The target is the C-terminal domain of a YicC-like endoribonuclease from a Verrucomicrobiota bacterium. Its site is mostly helical, with some loop, and mixes nonpolar side chains with charged ones.

Target sequence: MAGDRPRAAHRARRSNQREREGKHLAKDLIHRLKAIRKNLKEVRALHPDVIKKYRASLLDRIQKAGLPIASDDERLLKEISFFADRADVSEELTRLESHLAQFAHHLRRNEPVGRALEFITQEIFRELNTLGAKANDAAISQRIVACKAELEKIREQVQNLE

The starting design is a 75-residue minibinder that meets the site with its second helix and the tail after it.

Starting sequence: MNDEEYEAAIEELREEIREAARELRQIGPDSPERRGIRSRLLPLMIALARVEDDYQAFQRRRQQDEEDAWRWRWR

Every structure and effect on binding here is a computed estimate, and none is measured. Each trial changes the binder and is compared with the reference, the best design so far.

## Trial 1: Position 50

Q: Binder Arg50 forms a salt bridge with target Glu79 and lies against target Phe82. What does Arg50→His do?

A: Predicted affinity rises sharply, and this becomes the reference. His50 packs against and hydrogen-bonds to target Glu79 and Arg86. A compact ring that can donate and accept hydrogen bonds probably suits this opposite-charged pair better than another positive charge.

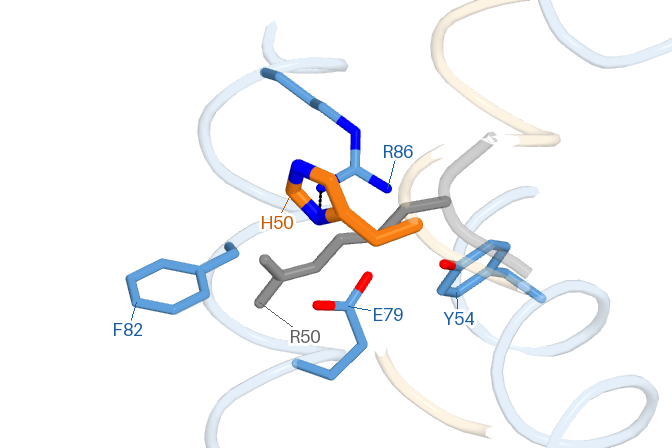
Arg50→His beside target Glu79, Phe82 and Arg86, with the old side chain gray, the new one orange and target residues blue. Throughout, dashed lines are the polar contacts of just the one model drawn; the discussion ignores those that don't recur across predictions.

## Trial 2: Helix and tail

Q: Binder Leu41 touches target Leu67, Gln56 grazes target Asn136, and Trp72 rests on target Phe125, Leu151, Glu152 and Arg155. How does Leu41→Tyr/Gln56→Leu/Trp72→Gln fare?

A: It is a far poorer predicted binder, with no reliable placement on the target. Losing tryptophan's broad ring is a plausible cause, though the changes cannot be separated.

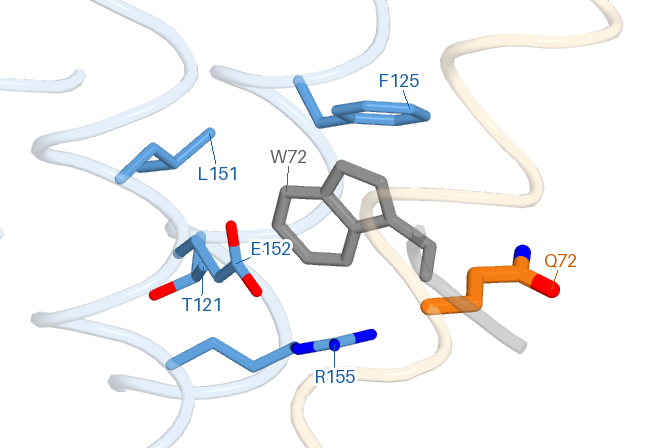
Trp72→Gln near target Phe125, Leu151 and Arg155, with the variant laid onto the earlier pose.

## Trial 3: Acidic side chains

Q: Binder Glu52 pairs with target Arg61, and Asp68 with target Lys148 while touching target Phe125. Gln56 skims target Asn136. What follows from Glu52→Asp/Gln56→Leu/Asp68→Asn?

A: Predicted affinity falls steeply, and the docking becomes uncertain. Shortening one acid and neutralizing the other may weaken both salt bridges.

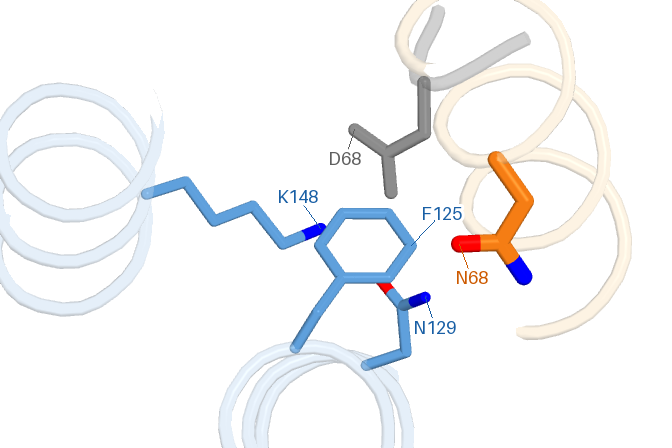
Asp68→Asn near target Phe125, Asn129 and Lys148, with the variant laid onto the earlier pose.

## Trial 4: Position 52

Q: What if Glu52→Thr alone replaces the binder's partner for target Arg61?

A: Predicted affinity drops heavily, leaving no dependable pose. Threonine lacks glutamate's charge and reach, and is less comfortable in a helix. The salt bridge probably matters.

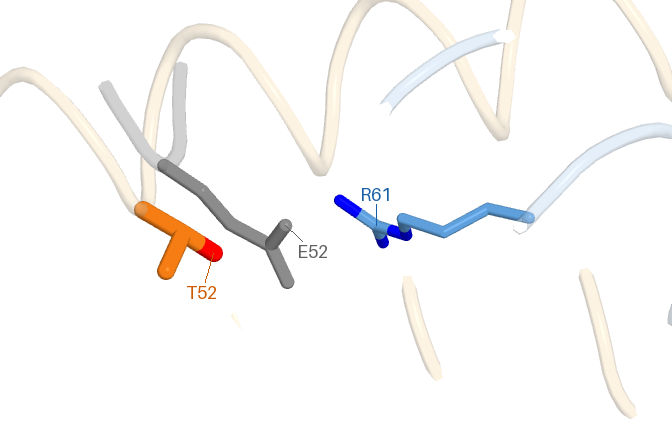
Glu52→Thr beside target Arg61.

## Trial 5: Positions 60, 61 and 68

Q: Binder Arg60 hydrogen-bonds to the backbone of target Ala133 and touches target Asn136. Binder Arg61 leans on that same alanine, and Asp68 pairs with target Lys148. What about Arg60→Gln/Arg61→Lys/Asp68→Asn?

A: This is a much poorer predicted binder, with no convincing pose. It shares Asp68→Asn with trial 3, which casts suspicion on that change without isolating it.

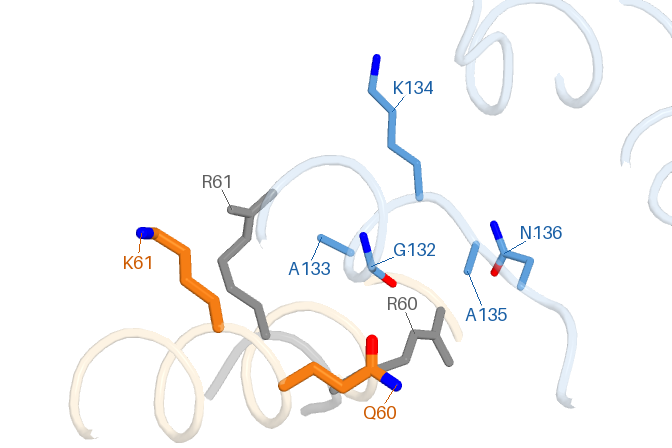
Arg60→Gln/Arg61→Lys near target Gly132, Ala133 and Asn136.

## Trial 6: Position 41

Q: Binder Leu41 sits against target Leu67. How does Leu41→Met compare?

A: Predicted affinity rises, giving a new reference. Met41 keeps the contact, and in the binder's tail Trp74 now meets target Arg155. Flexible methionine may settle more easily against the loop, though the local contacts do not explain the gain.

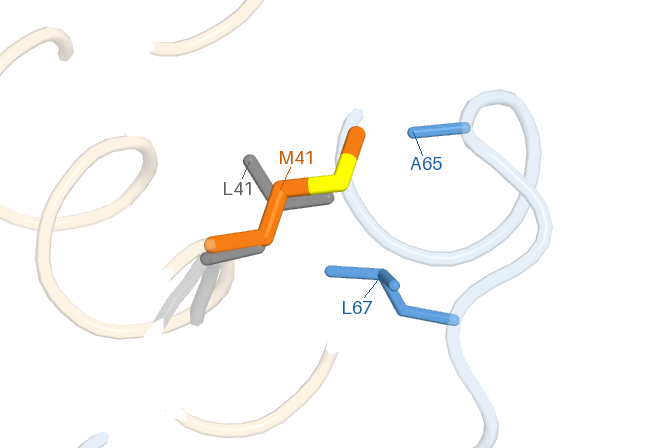
Leu41→Met beside target Ala65 and Leu67.

## Trial 7: Position 64

Q: Binder Gln64 hydrogen-bonds to the side chain and backbone of target Asn129 and touches target Gly132. What does Gln64→Asp bring?

A: The variant is a poorer predicted binder. Asp64 gains a salt bridge to target Lys148 but loses the earlier contacts. That lysine already pairs with binder Asp68, so another acid may add less than the amide provided.

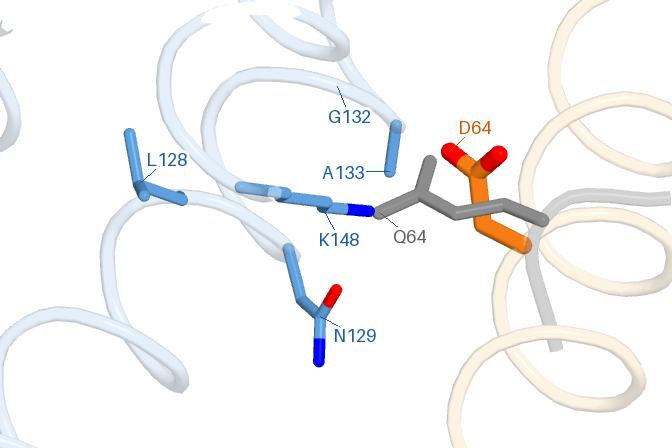
Gln64→Asp among target Asn129, Gly132 and Lys148.

## Trial 8: Position 38

Q: Binder Arg38 lies along target Leu67 and Pro68. Does Arg38→Gln matter?

A: Predicted affinity is essentially unchanged, so the reference stays. Gln38 touches the same residues, suggesting that the side chain's carbon stem matters more than its charge.

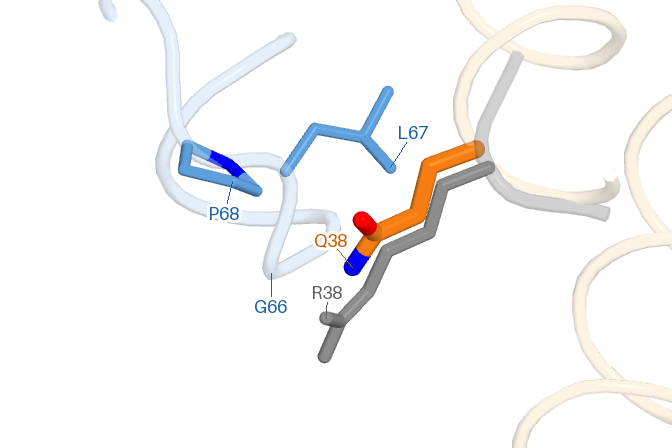
Arg38→Gln beside target Leu67 and Pro68.

## Trial 9: Position 39

Q: Binder Ser39 only brushes target Arg75. What happens with Ser39→His?

A: Predicted affinity holds about level, and serine is kept. Histidine scarcely reaches the arginine either, so its extra bulk apparently goes unused.

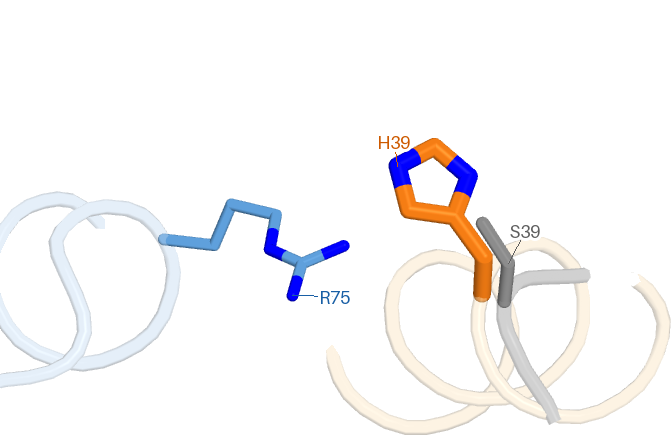
Ser39→His near target Arg75.

## Trial 10: Positions 42, 68 and 74

Q: Binder Leu42 nestles among target Ile62, Leu67, Ile69 and Arg75. Binder Asp68 pairs with target Lys148, and Trp74 touches target Gln122 and Arg155. How does Leu42→Lys/Asp68→Ser/Trp74→Gln do?

A: Predicted affinity plunges, and no trustworthy pose emerges. A charge enters a greasy patch while an acid and an aromatic ring disappear, and any of these could be responsible.

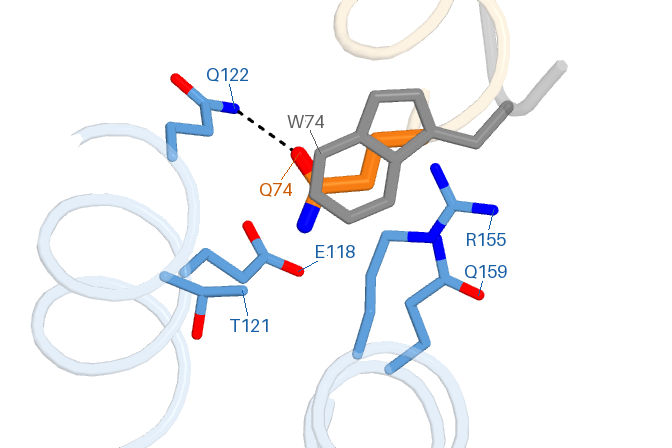
Trp74→Gln near target Glu118, Gln122 and Arg155.

## Trial 11: Positions 43 and 45

Q: Binder Pro43 hardly touches target Arg75, while Met45 contacts target Arg61, Ile62 and Ala65. What comes of Pro43→Leu/Met45→Ile?

A: The pair makes a better predicted binder and is carried forward. Leu43 packs on target Arg75, which binder Ser39 now hydrogen-bonds to, while Ile45 retains only the target Arg61 contact. Removing a proline may steady the helix, but neither change is tested alone.

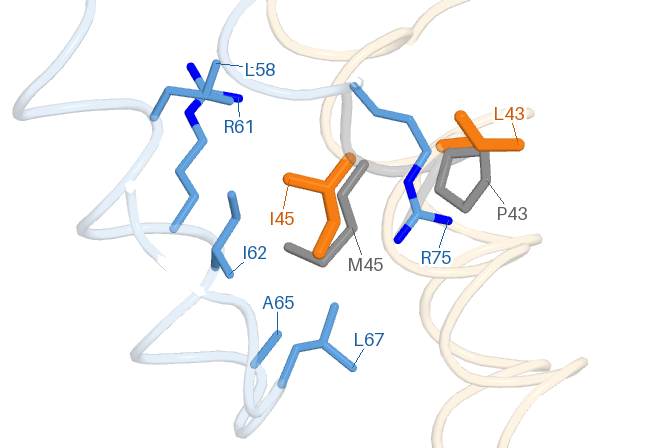
Pro43→Leu/Met45→Ile near target Arg61, Ile62 and Arg75.

## Trial 12: Positions 41 and 50

Q: Binder Met41 touches target Ala65 and Leu67, and His50 links target Glu79 and Arg86. What is the effect of Met41→Phe/His50→Asn?

A: Predicted affinity falls a long way, with no settled pose. Asparagine may fail to span the charged pair, or phenylalanine may crowd the loop. Trial 2 also has an aromatic at 41, likewise alongside other changes.

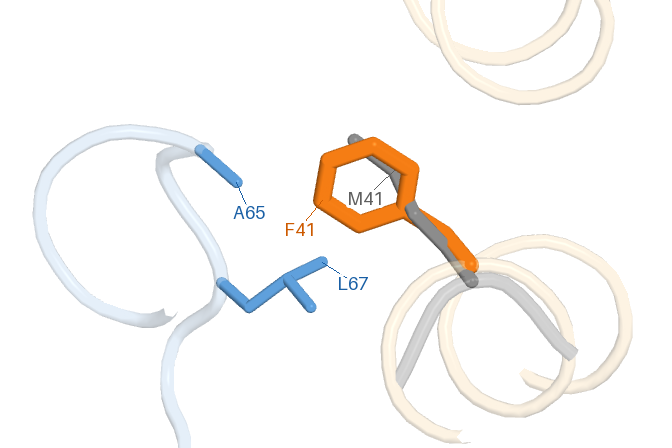
Met41→Phe near target Ala65 and Leu67, with the variant laid onto the earlier pose.

## Trial 13: Position 46

Q: Binder Ile46 packs against target Arg75 and Glu79. What does its isomer do in Ile46→Leu?

A: The result is a far poorer predicted binder. Leu46 touches target Glu79 and Phe83, and the pose shifts, with binder Leu42 losing target Ile69 and Arg75. Moving the side chain's branch point seems enough to reseat the helix.

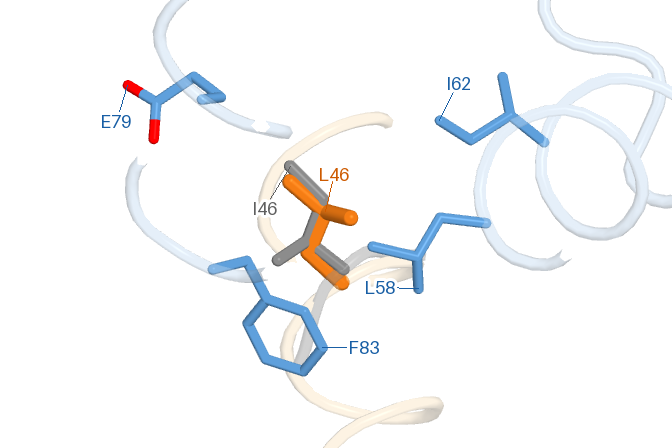
Ile46→Leu near target Glu79 and Phe83, with the old binder laid onto the new pose.

## Trial 14: Position 60

Q: Binder Arg60 hydrogen-bonds to the backbone of target Ala133. How does Arg60→Val turn out?

A: Predicted affinity barely moves, and the reference stands. Val60 only skims target Gly132 and Ala133, so the hydrogen bond appears dispensable.

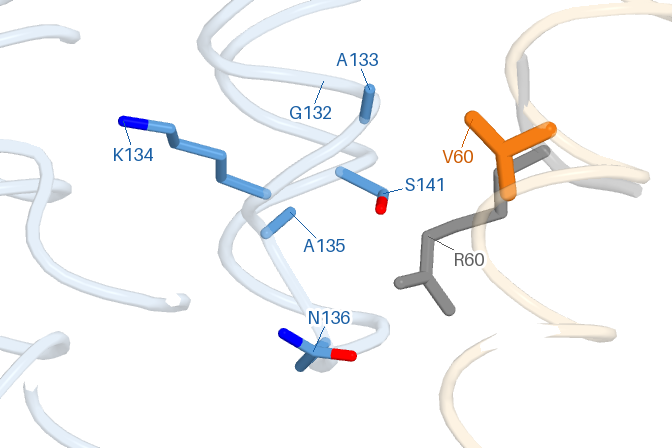
Arg60→Val near target Gly132 and Ala133.

## Trial 15: Positions 39, 42 and 56

Q: Binder Ser39 hydrogen-bonds to target Arg75, Leu42 touches target Ile62, Ile69 and Arg75, and Gln56 grazes target Asn136. What about Ser39→Arg/Leu42→Arg/Gln56→Met?

A: Predicted affinity is far lower, and the binder's position is unresolved. The new arginines may repel target Arg75, and, as in trial 10, a charge at 42 would face nonpolar neighbors.

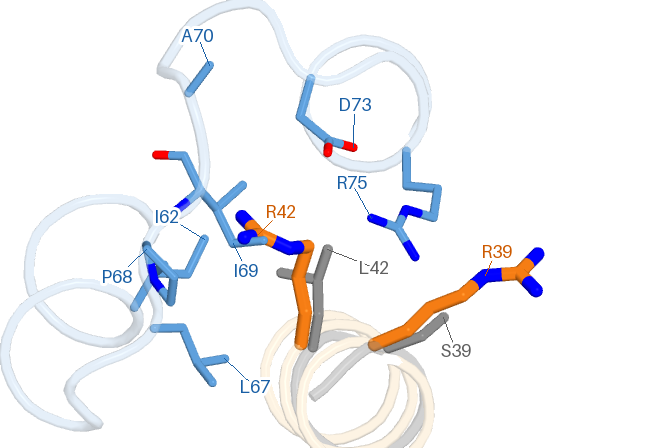
Ser39→Arg/Leu42→Arg near target Ile62, Ile69 and Arg75, with the variant laid onto the earlier pose.

## Trial 16: Position 46 again

Q: Binder Ile46 rests on target Arg75 and Glu79. Where does Ile46→Arg lead?

A: To a much poorer predicted binder without a credible pose. Arginine could in principle pair with the glutamate, but since leucine also fares badly, this spot probably depends on isoleucine's shape.

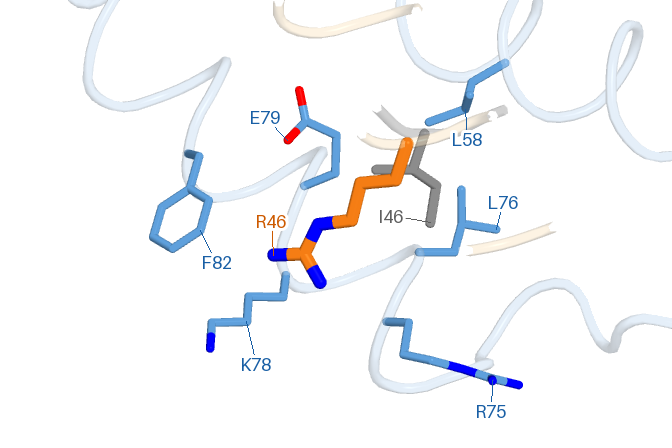
Ile46→Arg near target Leu58, Arg75 and Glu79, with the variant laid onto the earlier pose.

## Trial 17: Positions 42, 54 and 57

Q: Binder Leu42 contacts target Ile62, Ile69 and Arg75. Binder Asp54 has no consistent partner, and Ala57 just brushes target Ala133. What does Leu42→Ile/Asp54→Glu/Ala57→Met do?

A: Predicted affinity rises, and this becomes the reference. Ile42 trades target Ile69 for Leu67, Glu54 grazes target Arg86, and Met57 reaches target Lys134. Binder Ile45 and Ile46 both gain contact with target Ile62, and the latter with target Leu58. Snugger nonpolar packing is a likely reason, though no single change can claim it.

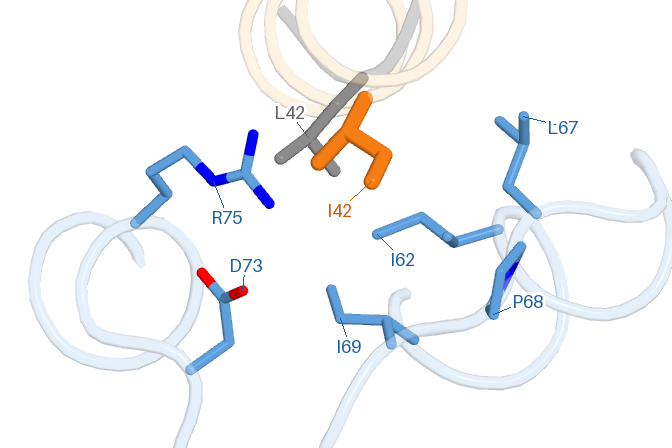
Leu42→Ile among target Ile62, Leu67, Ile69 and Arg75.

## Trial 18: Positions 57 and 68

Q: Binder Met57 lies on target Lys134, while Asp68 touches target Phe125 and bonds with target Asn129 and Lys148. How does Met57→Trp/Asp68→Glu compare?

A: Predicted affinity stays about the same, and neither change is kept. Trp57 makes only glancing contact, and Glu68 retains just target Phe125. Binder Glu67 and Gln64 now engage target Lys148, perhaps making up the loss.

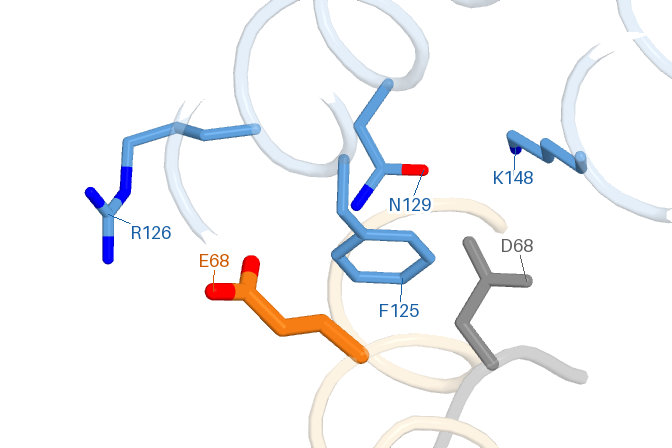
Asp68→Glu near target Phe125, Asn129 and Lys148.

## What the target wants

The best design comes from trial 17 and carries Leu41→Met/Leu42→Ile/Pro43→Leu/Met45→Ile/Arg50→His/Asp54→Glu/Ala57→Met. It is a far better predicted binder than the start, with a confidently modelled interface.

Final sequence: MNDEEYEAAIEELREEIREAARELRQIGPDSPERRGIRSRMILLIIALAHVEDEYQMFQRRRQQDEEDAWRWRWR

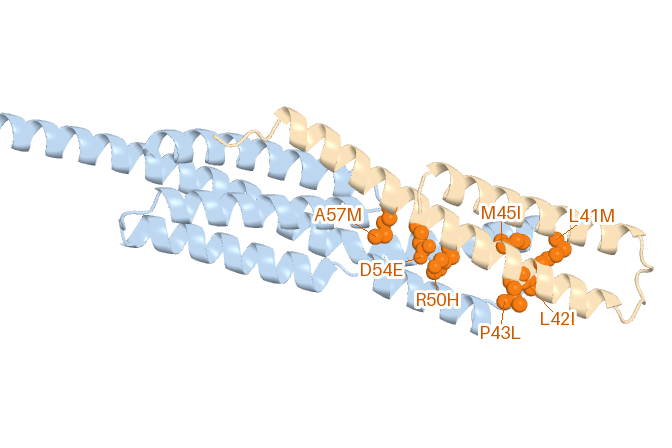
The final complex, with the target pale blue, the binder pale orange and side chains that differ from the start as orange spheres.

The predictions favor nonpolar side chains at binder positions 41, 42, 43, 45 and 46, covering target Leu58, Ile62, Leu67 and the stem of Arg75. Methionine suits 41, and 46 appears to need isoleucine.

Along the polar stretch, they favor binder His50 between target Glu79 and Arg86, Glu52 facing target Arg61, and Gln64 over aspartate. Binder Asp53, never varied, also pairs with target Arg86. An acid near target Lys148, such as binder Asp68, and the tail's Trp72 and Trp74 around target Thr121, Phe125 and Arg155 look worth keeping, though that evidence comes from combined changes. Binder positions 38, 39 and 60 tolerate the substitutions tried singly.

The predictions argue against leucine or arginine at 46 and threonine at 52. Less certainly, they also disfavor positive charge at 42, aromatics at 41 and a neutral residue at 68.